The target is the putative trafficking protein particle complex subunit 2-like protein of Plasmodium ovale.

Target sequence: MSIMSICYLGEDDEILFFHSREENDEIASRFATYSTLNNIKKLMETNNKKGSEKRHDPYLGYVGINLSLFSSYKNYAYVIKIINFKIILTVDDSKNKYTDDILKSIFIKLHRIYADTVCNPFYEEHLGNESFLKKIKKVIETS

Starting binder sequence: SKERRRKRRRKIIRFLKHYLEFIEEEQKDEVAFYRKQGMEAQAEKVDKEYENKKKLTKKMIEELESQ

Computed backbone of the complex, before any changes:
Amino acid sequence: MSIMSICYLGEDDEILFFHSREENDEIASRFATYSTLNNIKKLMETNNKKGSEKRHDPYLGYVGINLSLFSSYKNYAYVIKIINFKIILTVDDSKNKYTDDILKSIFIKLHRIYADTVCNPFYEEHLGNESFLKKIKKVIETS
Amino acid sequence: SKERRRKRRRKIIRFLKHYLEFIEEEQKDEVAFYRKQGMEAQAEKVDKEYENKKKLTKKMIEELESQ
């Protein structure tokens, strides 16, 4: 199985939601997240300098290796620049399964899941409920 | 706290306003894709689904702003 973790980060780089397939090390996960955030910021600065006429594709792509327990996982990022909303996928790509098109499709699903969750009038707690976690686990399962 | 809830509400409003722009572009692309394939019934279905989603999103923004 190939998606190892999913992290949603808000406007102030706060962790809105984190789920990892492997139970355990919240401290190591936080360090990996901060390292990835630094790589994202550097890559976005490089892209801004190109002066591209079209910069609203949120898919940033590969943003470095996750240096957790097994150190062979790749990090991918999806960033909505104007509101600094971010999703980070940590992926075991040992079988070269994940193309950019596949990853973009996964990120779009995750983006929609978040939007649907905050649009739900029956939830006062946006990301702490079982329904959101179930949807995230389903994406991991089917990807 | 009251101030933390207000700040979170503002962030959600900003997110949803940008999300409207995002799904408008997705709607345009997806409808064009199906029409290019000659799939008019599917294009109309997708277009209606996006319109409903935009209406729901706008309604939620209005609710949050009224608080």

All structures and changes in binding described here are computed predictions, and none has been confirmed by measurement.

## H18->Y

The predicted verdict on H18->Y is an impaired binder compared with the template, meaning the best design so far. H18, in the binder's first helix, rests against target I82 and I83. With tyrosine there, the model cannot place the binder reliably, so the new contacts are unknown. The larger ring may fit poorly beside these isoleucines. H18 stays.

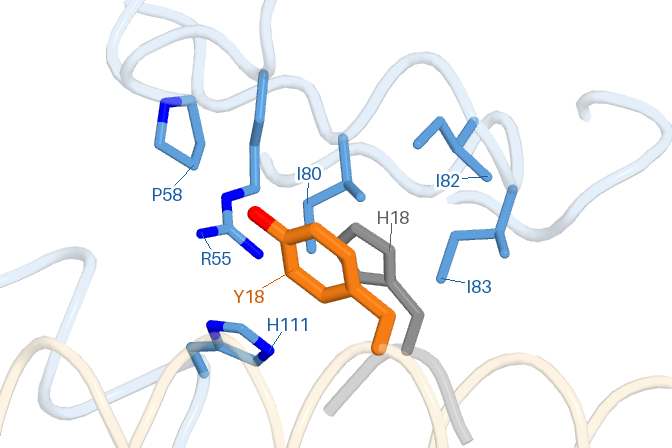
H18->Y near target I80, I82, I83 and H111, with the old side chain in gray, the new one in orange and target residues in blue. Throughout, dashed lines are the polar contacts of just the one model drawn; the text goes by what most predictions agree on, which may be fewer bonds.

## F15->Y

The prediction for F15->Y is strongly affinity-reducing. F15, in the first helix, sits in a largely hydrophobic pocket formed by target I83, F85, H111, Y114, A115 and V118. The variant has no dependable bound structure. Tyrosine adds only a hydroxyl, which suggests that the pocket lacks either room or a hydrogen-bond partner for it. The template keeps F15.

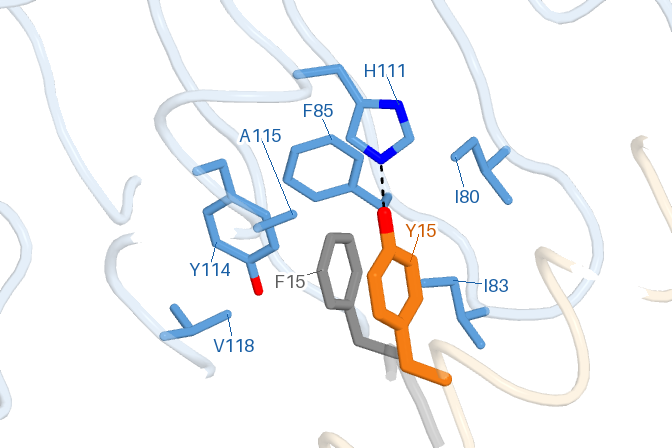
F15->Y among target I83, F85, H111, Y114, A115 and V118.

## F22->K

When F22->K is introduced into the template, predicted binding is greatly weakened. Further along the first helix, F22 lies against target P58 and H111, both good partners for an aromatic face. Lysine offers a flexible, charged chain instead, and the binder's placement becomes uncertain. Losing the flat ring is a likely cause, and F22 is retained.

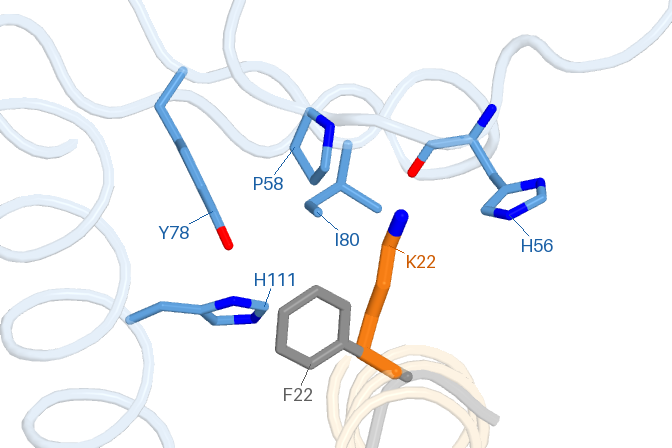
F22->K laid onto the template's pose, near target P58, Y78 and H111.

## F22->Y

The predicted call on F22->Y is that it reduces binding. Tyrosine preserves the contacts with target P58 and H111 and adds a hydrogen bond to target Y78, but binder T57 loses its contact with target C119. Keeping the ring seems to limit the damage compared with lysine, while the new bond may not repay the cost of accommodating a hydroxyl. The template is unchanged.

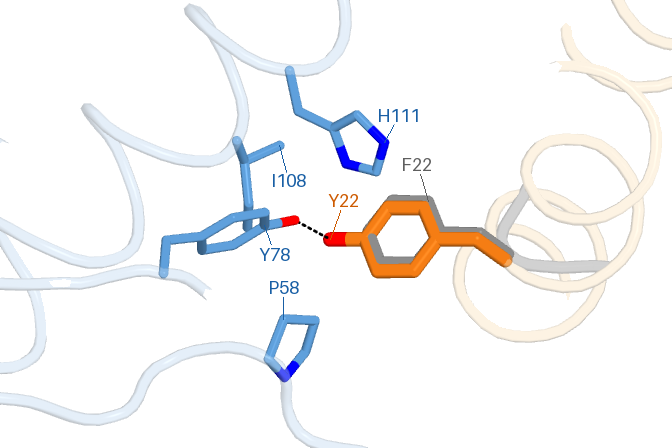
F22->Y with target P58, Y78, I108 and H111.

## R14->T

If we introduce R14->T, we expect much looser binding. R14 reaches from the first helix to form a salt bridge with E11 in a target loop. The threonine variant does not dock convincingly. Threonine is short and neutral, so it probably cannot reach the carboxylate, and its branched side chain also suits a helix less well. R14 stays.

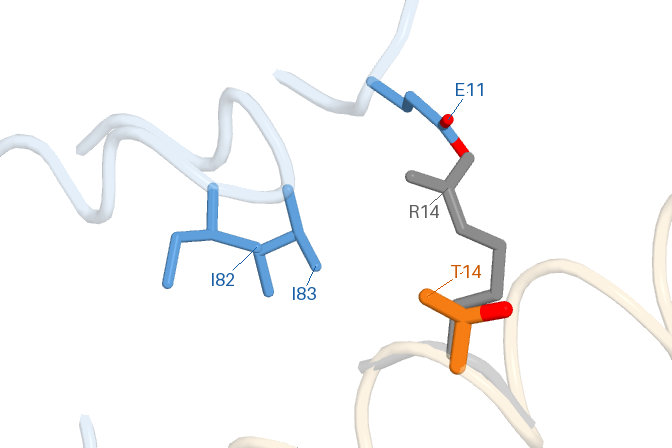
R14->T beside target E11, I82 and I83.

## T57->Q

The predicted affinity of the T57->Q variant probably stays level with the template. T57, in the binder's second helix, leans on target C119. Glutamine only grazes that cysteine, and the hydrogen bond from binder Y50 to target R112 disappears. Neither contact appears decisive in this setting, but the substitution brings no gain and is not carried forward.

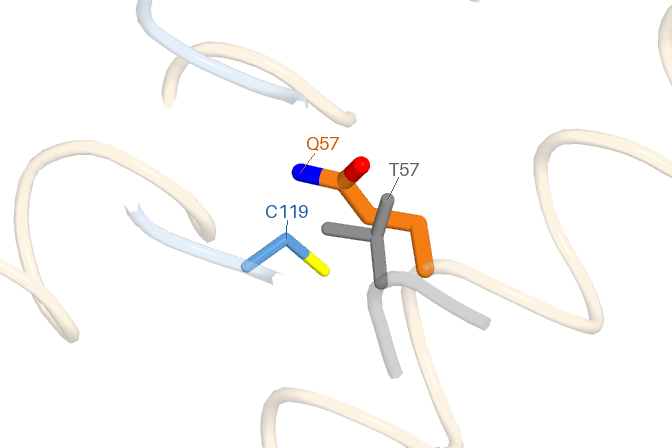
T57->Q next to target C119.

## E26->V

For E26->V, the computed verdict is a severely impaired binder. E26, in the first helix, forms a salt bridge with R112 on a target helix. Valine has neither the charge nor the length to replace it, and no trustworthy complex emerges. The arginine plausibly needs an acidic partner, especially with the binder's positively charged K53 close by. E26 is kept.

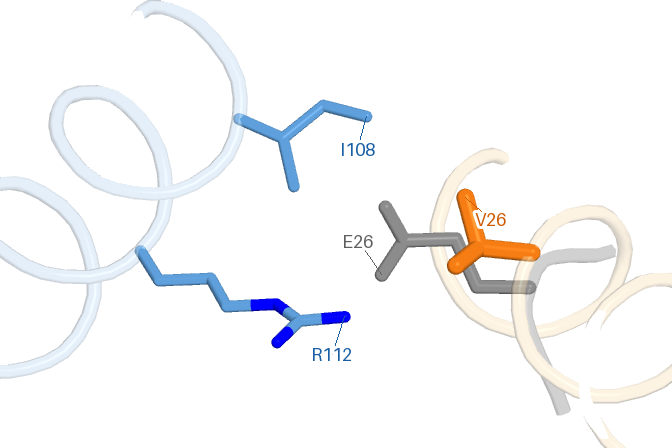
E26->V near target I108 and R112.

## Y19->H

Y19->H is annotated as affinity-reducing in the prediction. Y19 sits one helical turn from F15 and covers target H111 and A115. With histidine, the binding arrangement is unresolved. Histidine is still a ring with polar atoms, but it is smaller and may cover this stretch of target helix less fully. The template keeps Y19.

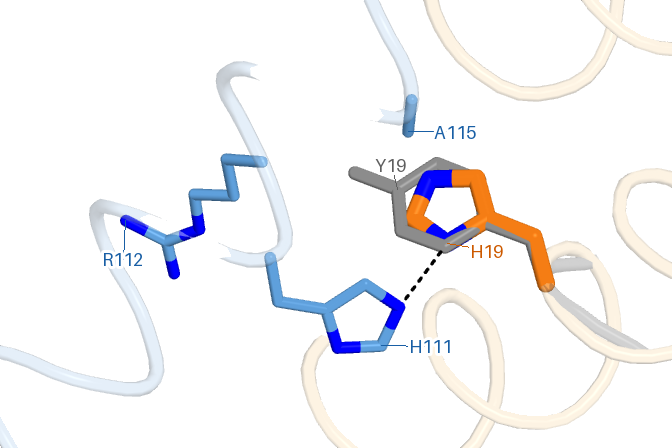
Y19->H with target H111, R112 and A115.

## L16->E and M60->I

When L16->E and M60->I enter the template together, modelled binding is sharply weakened. L16 in the first helix touches target V118 and C119, while M60 in the second touches C119 and P121. The variant's position on the target is uncertain. Glutamate brings charge to a nonpolar patch, and isoleucine is shorter and stiffer than methionine. Either could be responsible, and neither is adopted.

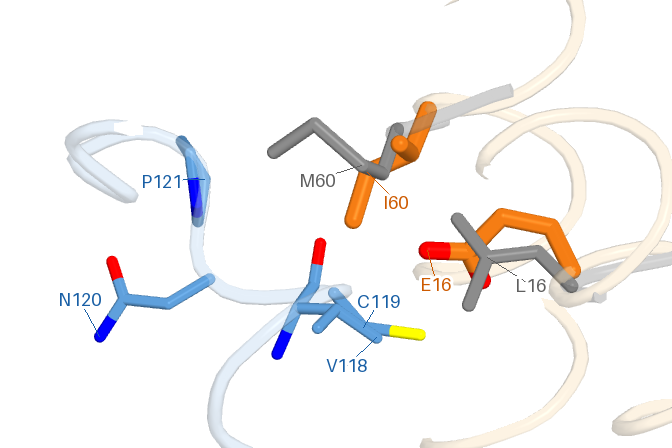
L16->E and M60->I around target V118, C119, N120 and P121.

## H18->F

For H18->F, the predicted call is a large reduction in binding. Phenylalanine might seem a natural partner for target I82 and I83, which H18 contacts, yet it yields no reliable complex. Both six-membered rings fare worse than histidine, and the one without a polar group fares worst. Compact size and some polarity may both matter here. H18 remains.

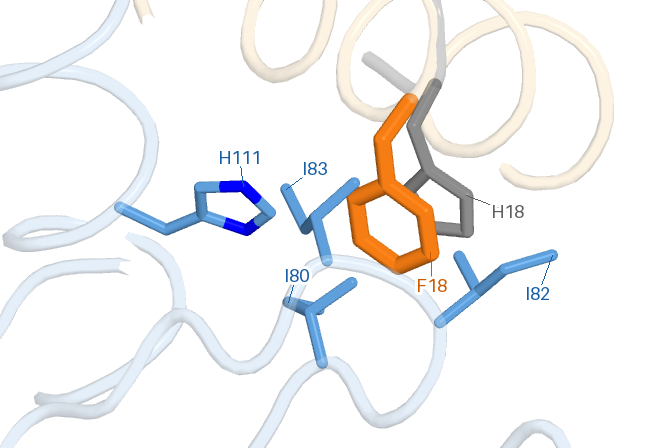
H18->F laid onto the template's pose, near target I80, I82, I83 and H111.

## F22->L and Y50->D

If we introduce F22->L with Y50->D, the model points to far looser binding. The pair removes the ring against target P58 and H111, along with the second-helix tyrosine that hydrogen-bonds to target R112. No convincing bound arrangement is found. The result fits a preference for an aromatic residue at position 22, but the aspartate could contribute just as much. Both substitutions are dropped.

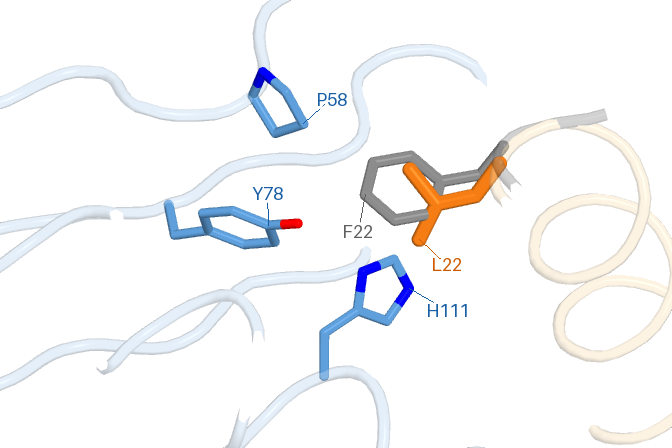
F22->L laid onto the template's pose, with target P58, Y78 and H111.

## Y19->F

The Y19->F variant's predicted affinity probably sinks far below the template. Phenylalanine retains the ring that meets target H111 and A115, yet the binder no longer docks dependably. Since histidine does less harm, a polar group on the ring may be important. The template shows no hydrogen bond from Y19 to the target, so its contacts do not explain the loss. Y19 stays.

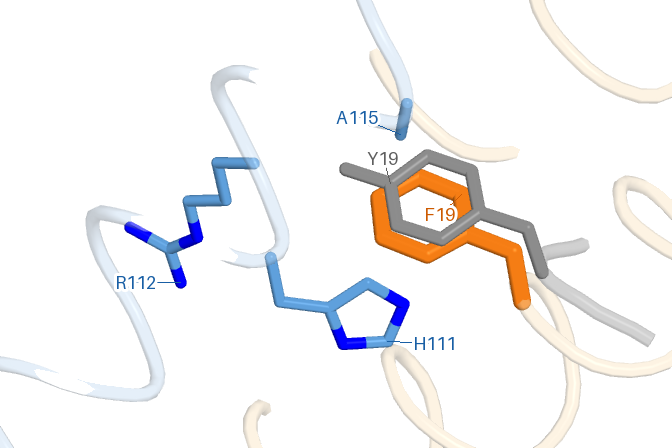
Y19->F beside target H111, R112 and A115.

## R14->H

The R14->H variant receives a predicted verdict of impaired binder. The salt bridge to target E11 becomes a hydrogen bond, and histidine also touches target I83. Nearby, binder K7 loses its salt bridge with target D12. Holding on to E11 may be why histidine does better than threonine, but this acidic loop seems to prefer a long, positively charged partner. R14 is retained.

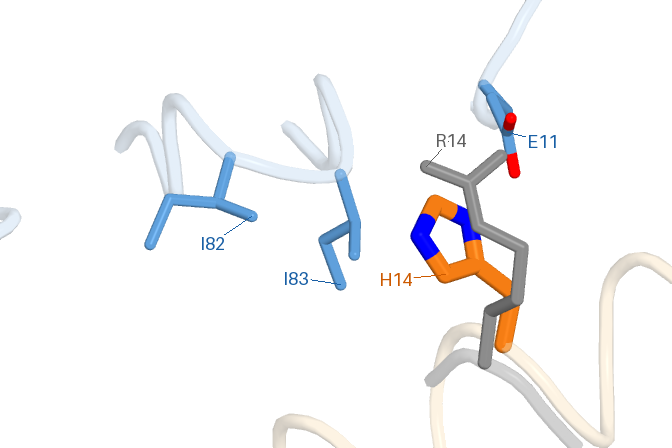
R14->H with target E11, I82 and I83.

## Y19->M and E30->D

The computed annotation for Y19->M with E30->D is strongly affinity-reducing. Methionine replaces the ring over target H111 and A115 with a flexible nonpolar chain. E30, in the first helix, has no lasting target contact to lose. The variant cannot be placed reliably. Earlier results make position 19 the likelier cause, although aspartate could also weaken the helix. Neither substitution is kept.

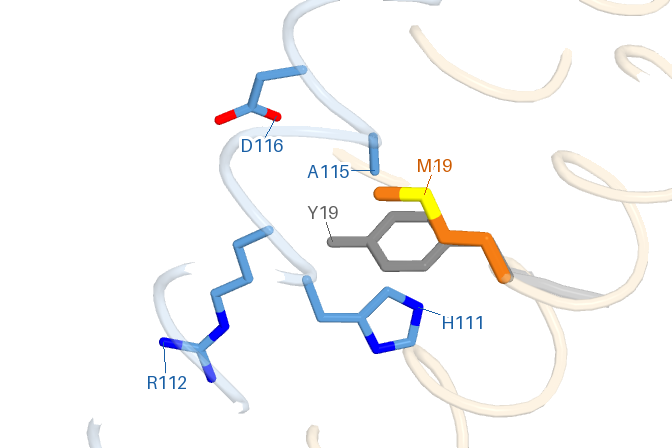
Y19->M laid onto the template's pose, near target H111, R112, A115 and D116.

## L16->P and E30->D

When L16->P is introduced alongside E30->D, predicted binding is greatly weakened. L16 normally meets target V118 and C119, whereas E30 has no regular partner on the target. The bound structure becomes uncertain. Proline removes leucine's hydrophobic reach and probably disrupts the helix right beside F15, though the effects of the two substitutions cannot be separated. The template is unchanged.

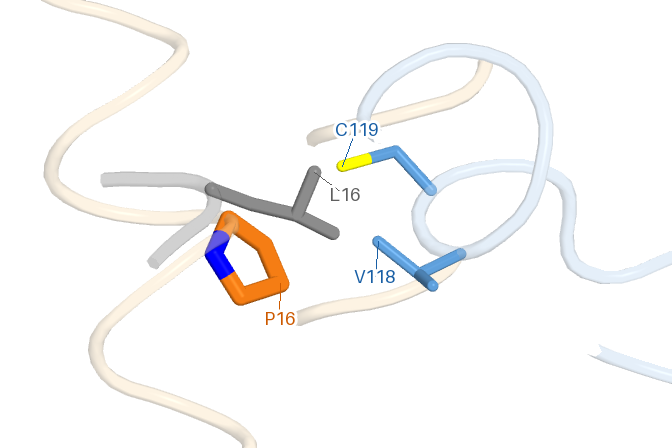
L16->P next to target V118 and C119.

## L56->K

The predicted call on L56->K is that it greatly enhances binding. Position 56 lies in the second helix, and neither leucine nor lysine makes a persistent target contact in this comparison. Elsewhere, binder R8 gains a salt bridge with target E124. Added positive charge may suit a target region bearing D116, E124 and E125, but direct contacts at position 56 do not explain the gain. This variant becomes the template.

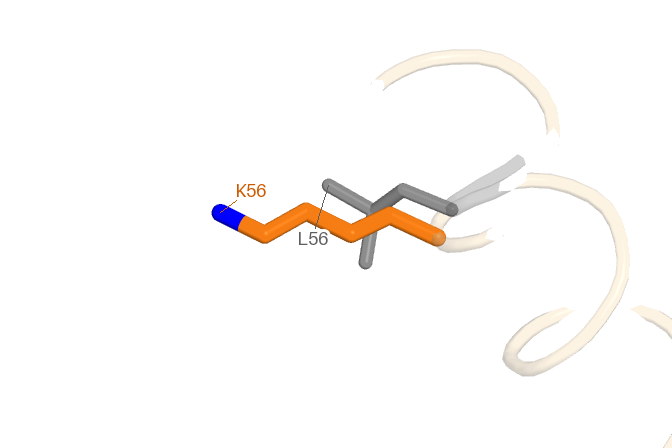
L56->K, with no target residue close enough to be drawn.

## K53->R and M60->R

If we introduce K53->R and M60->R into the new template, we expect tighter binding. Both sit in the second helix. Like the lysine before it, R53 is near the like charge of target R112, but it adds a salt bridge with target D116. R60 keeps methionine's contact with target C119 and adds a hydrogen bond to the backbone of target V118. The bridge from binder R8 to target E124 is lost.

Arginine's long chain and hydrogen-bonding tip plausibly suit the end of this target helix, where backbone carbonyls are available. Neither substitution can be credited alone, and both are carried forward.

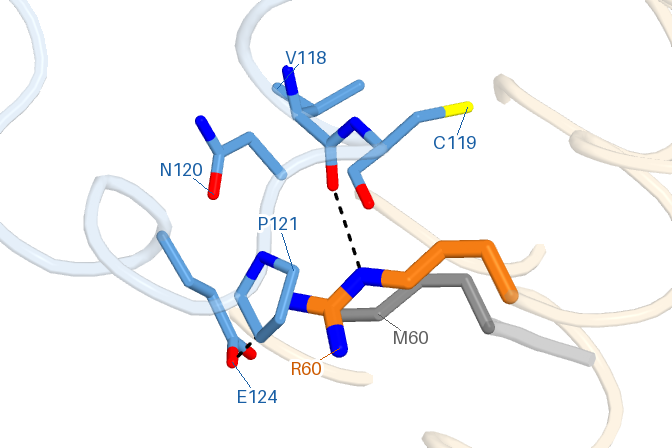
M60->R near target V118, C119, N120, P121 and E124.

## L16->K

The modelled affinity of the L16->K variant probably falls far below the template. In the current template, L16 contacts target V118. Lysine keeps that contact, reaches target C119 and hydrogen-bonds to the backbone of target A115 and V118. Binder R5 gains a contact with target F122, and binder R8 meets target P121 and bonds to its backbone.

However, binder K7 loses its bridge to target D12, and binder Y50 and R60 lose their hydrogen bonds to target R112 and V118. Lysine may compete with R60 and place charge where a nonpolar side chain fits better. L16 stays.

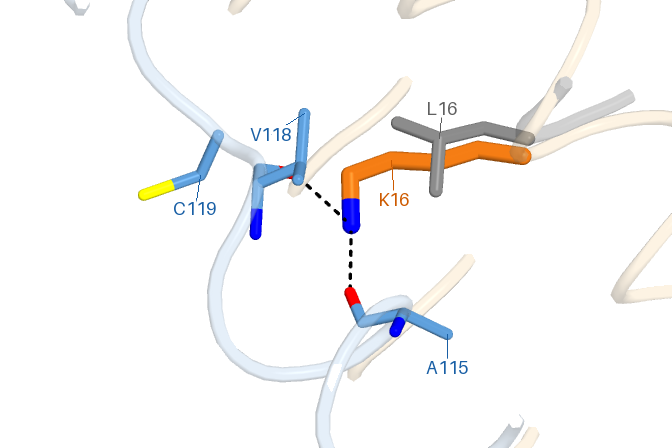
L16->K with target A115, V118 and C119.

## R8->I

The predicted verdict on R8->I is an equivalent binder. R8, early in the first helix, only brushes target E124 and E125. Isoleucine settles against E125, and new contacts form from binder R5 to target E125, binder I12 to target Y123, and binder L16 to target C119. These bring no clear benefit, suggesting that this edge of the interface is tolerant. The template keeps R8.

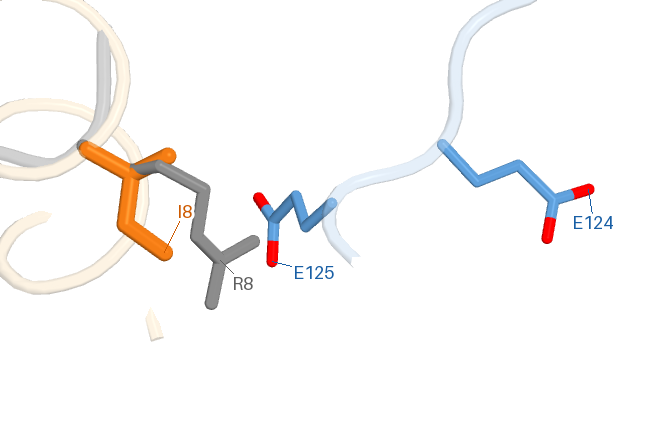
R8->I beside target E124 and E125.

## The resulting design

The best design overall carries L56->K, K53->R and M60->R. It is predicted to bind far better than the starting binder, and its interface is modelled with confidence. In this complex, binder K56 also rests against target C119.

Final binder sequence: SKERRRKRRRKIIRFLKHYLEFIEEEQKDEVAFYRKQGMEAQAEKVDKEYENRKKKTKKRIEELESQ

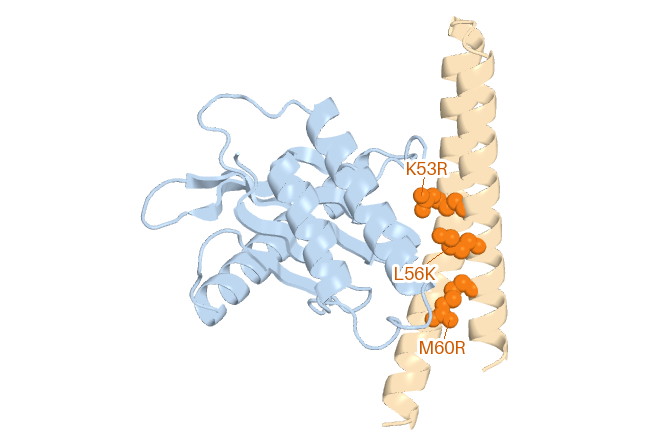
The whole final complex, with the target in pale blue, the binder in pale orange and the side chains that differ from the start as orange spheres.

## What the target wants

The predictions favor a first helix with closely fitted side chains at its center. These are phenylalanine at binder position 15 for the pocket around target F85 and Y114, histidine at 18 against target I82 and I83, tyrosine at 19 over target H111 and A115, and phenylalanine at 22 against target P58 and H111. Nonpolar I12 and L16 cover target V118.

Around that core, the predictions favor complementary charge. Binder K7, K11 and R14 meet the target's acidic E11, D12 and E14, and binder E26 pairs with target R112, helped by a hydrogen bond from Y50. The predicted gains all come from the second helix: lysine at 56, and arginines at 53 and 60, tested together, that reach target D116 and the V118 backbone. Binder positions 8 and 57 tolerate the substitutions tried.

The predictions argue against swapping the central rings, even by adding or removing a hydroxyl, against charge or proline at binder position 16, and against giving up the salt bridges at 14 and 26. Extra contacts alone are a poor guide, since variants that gain them can still have equal or weaker predicted binding.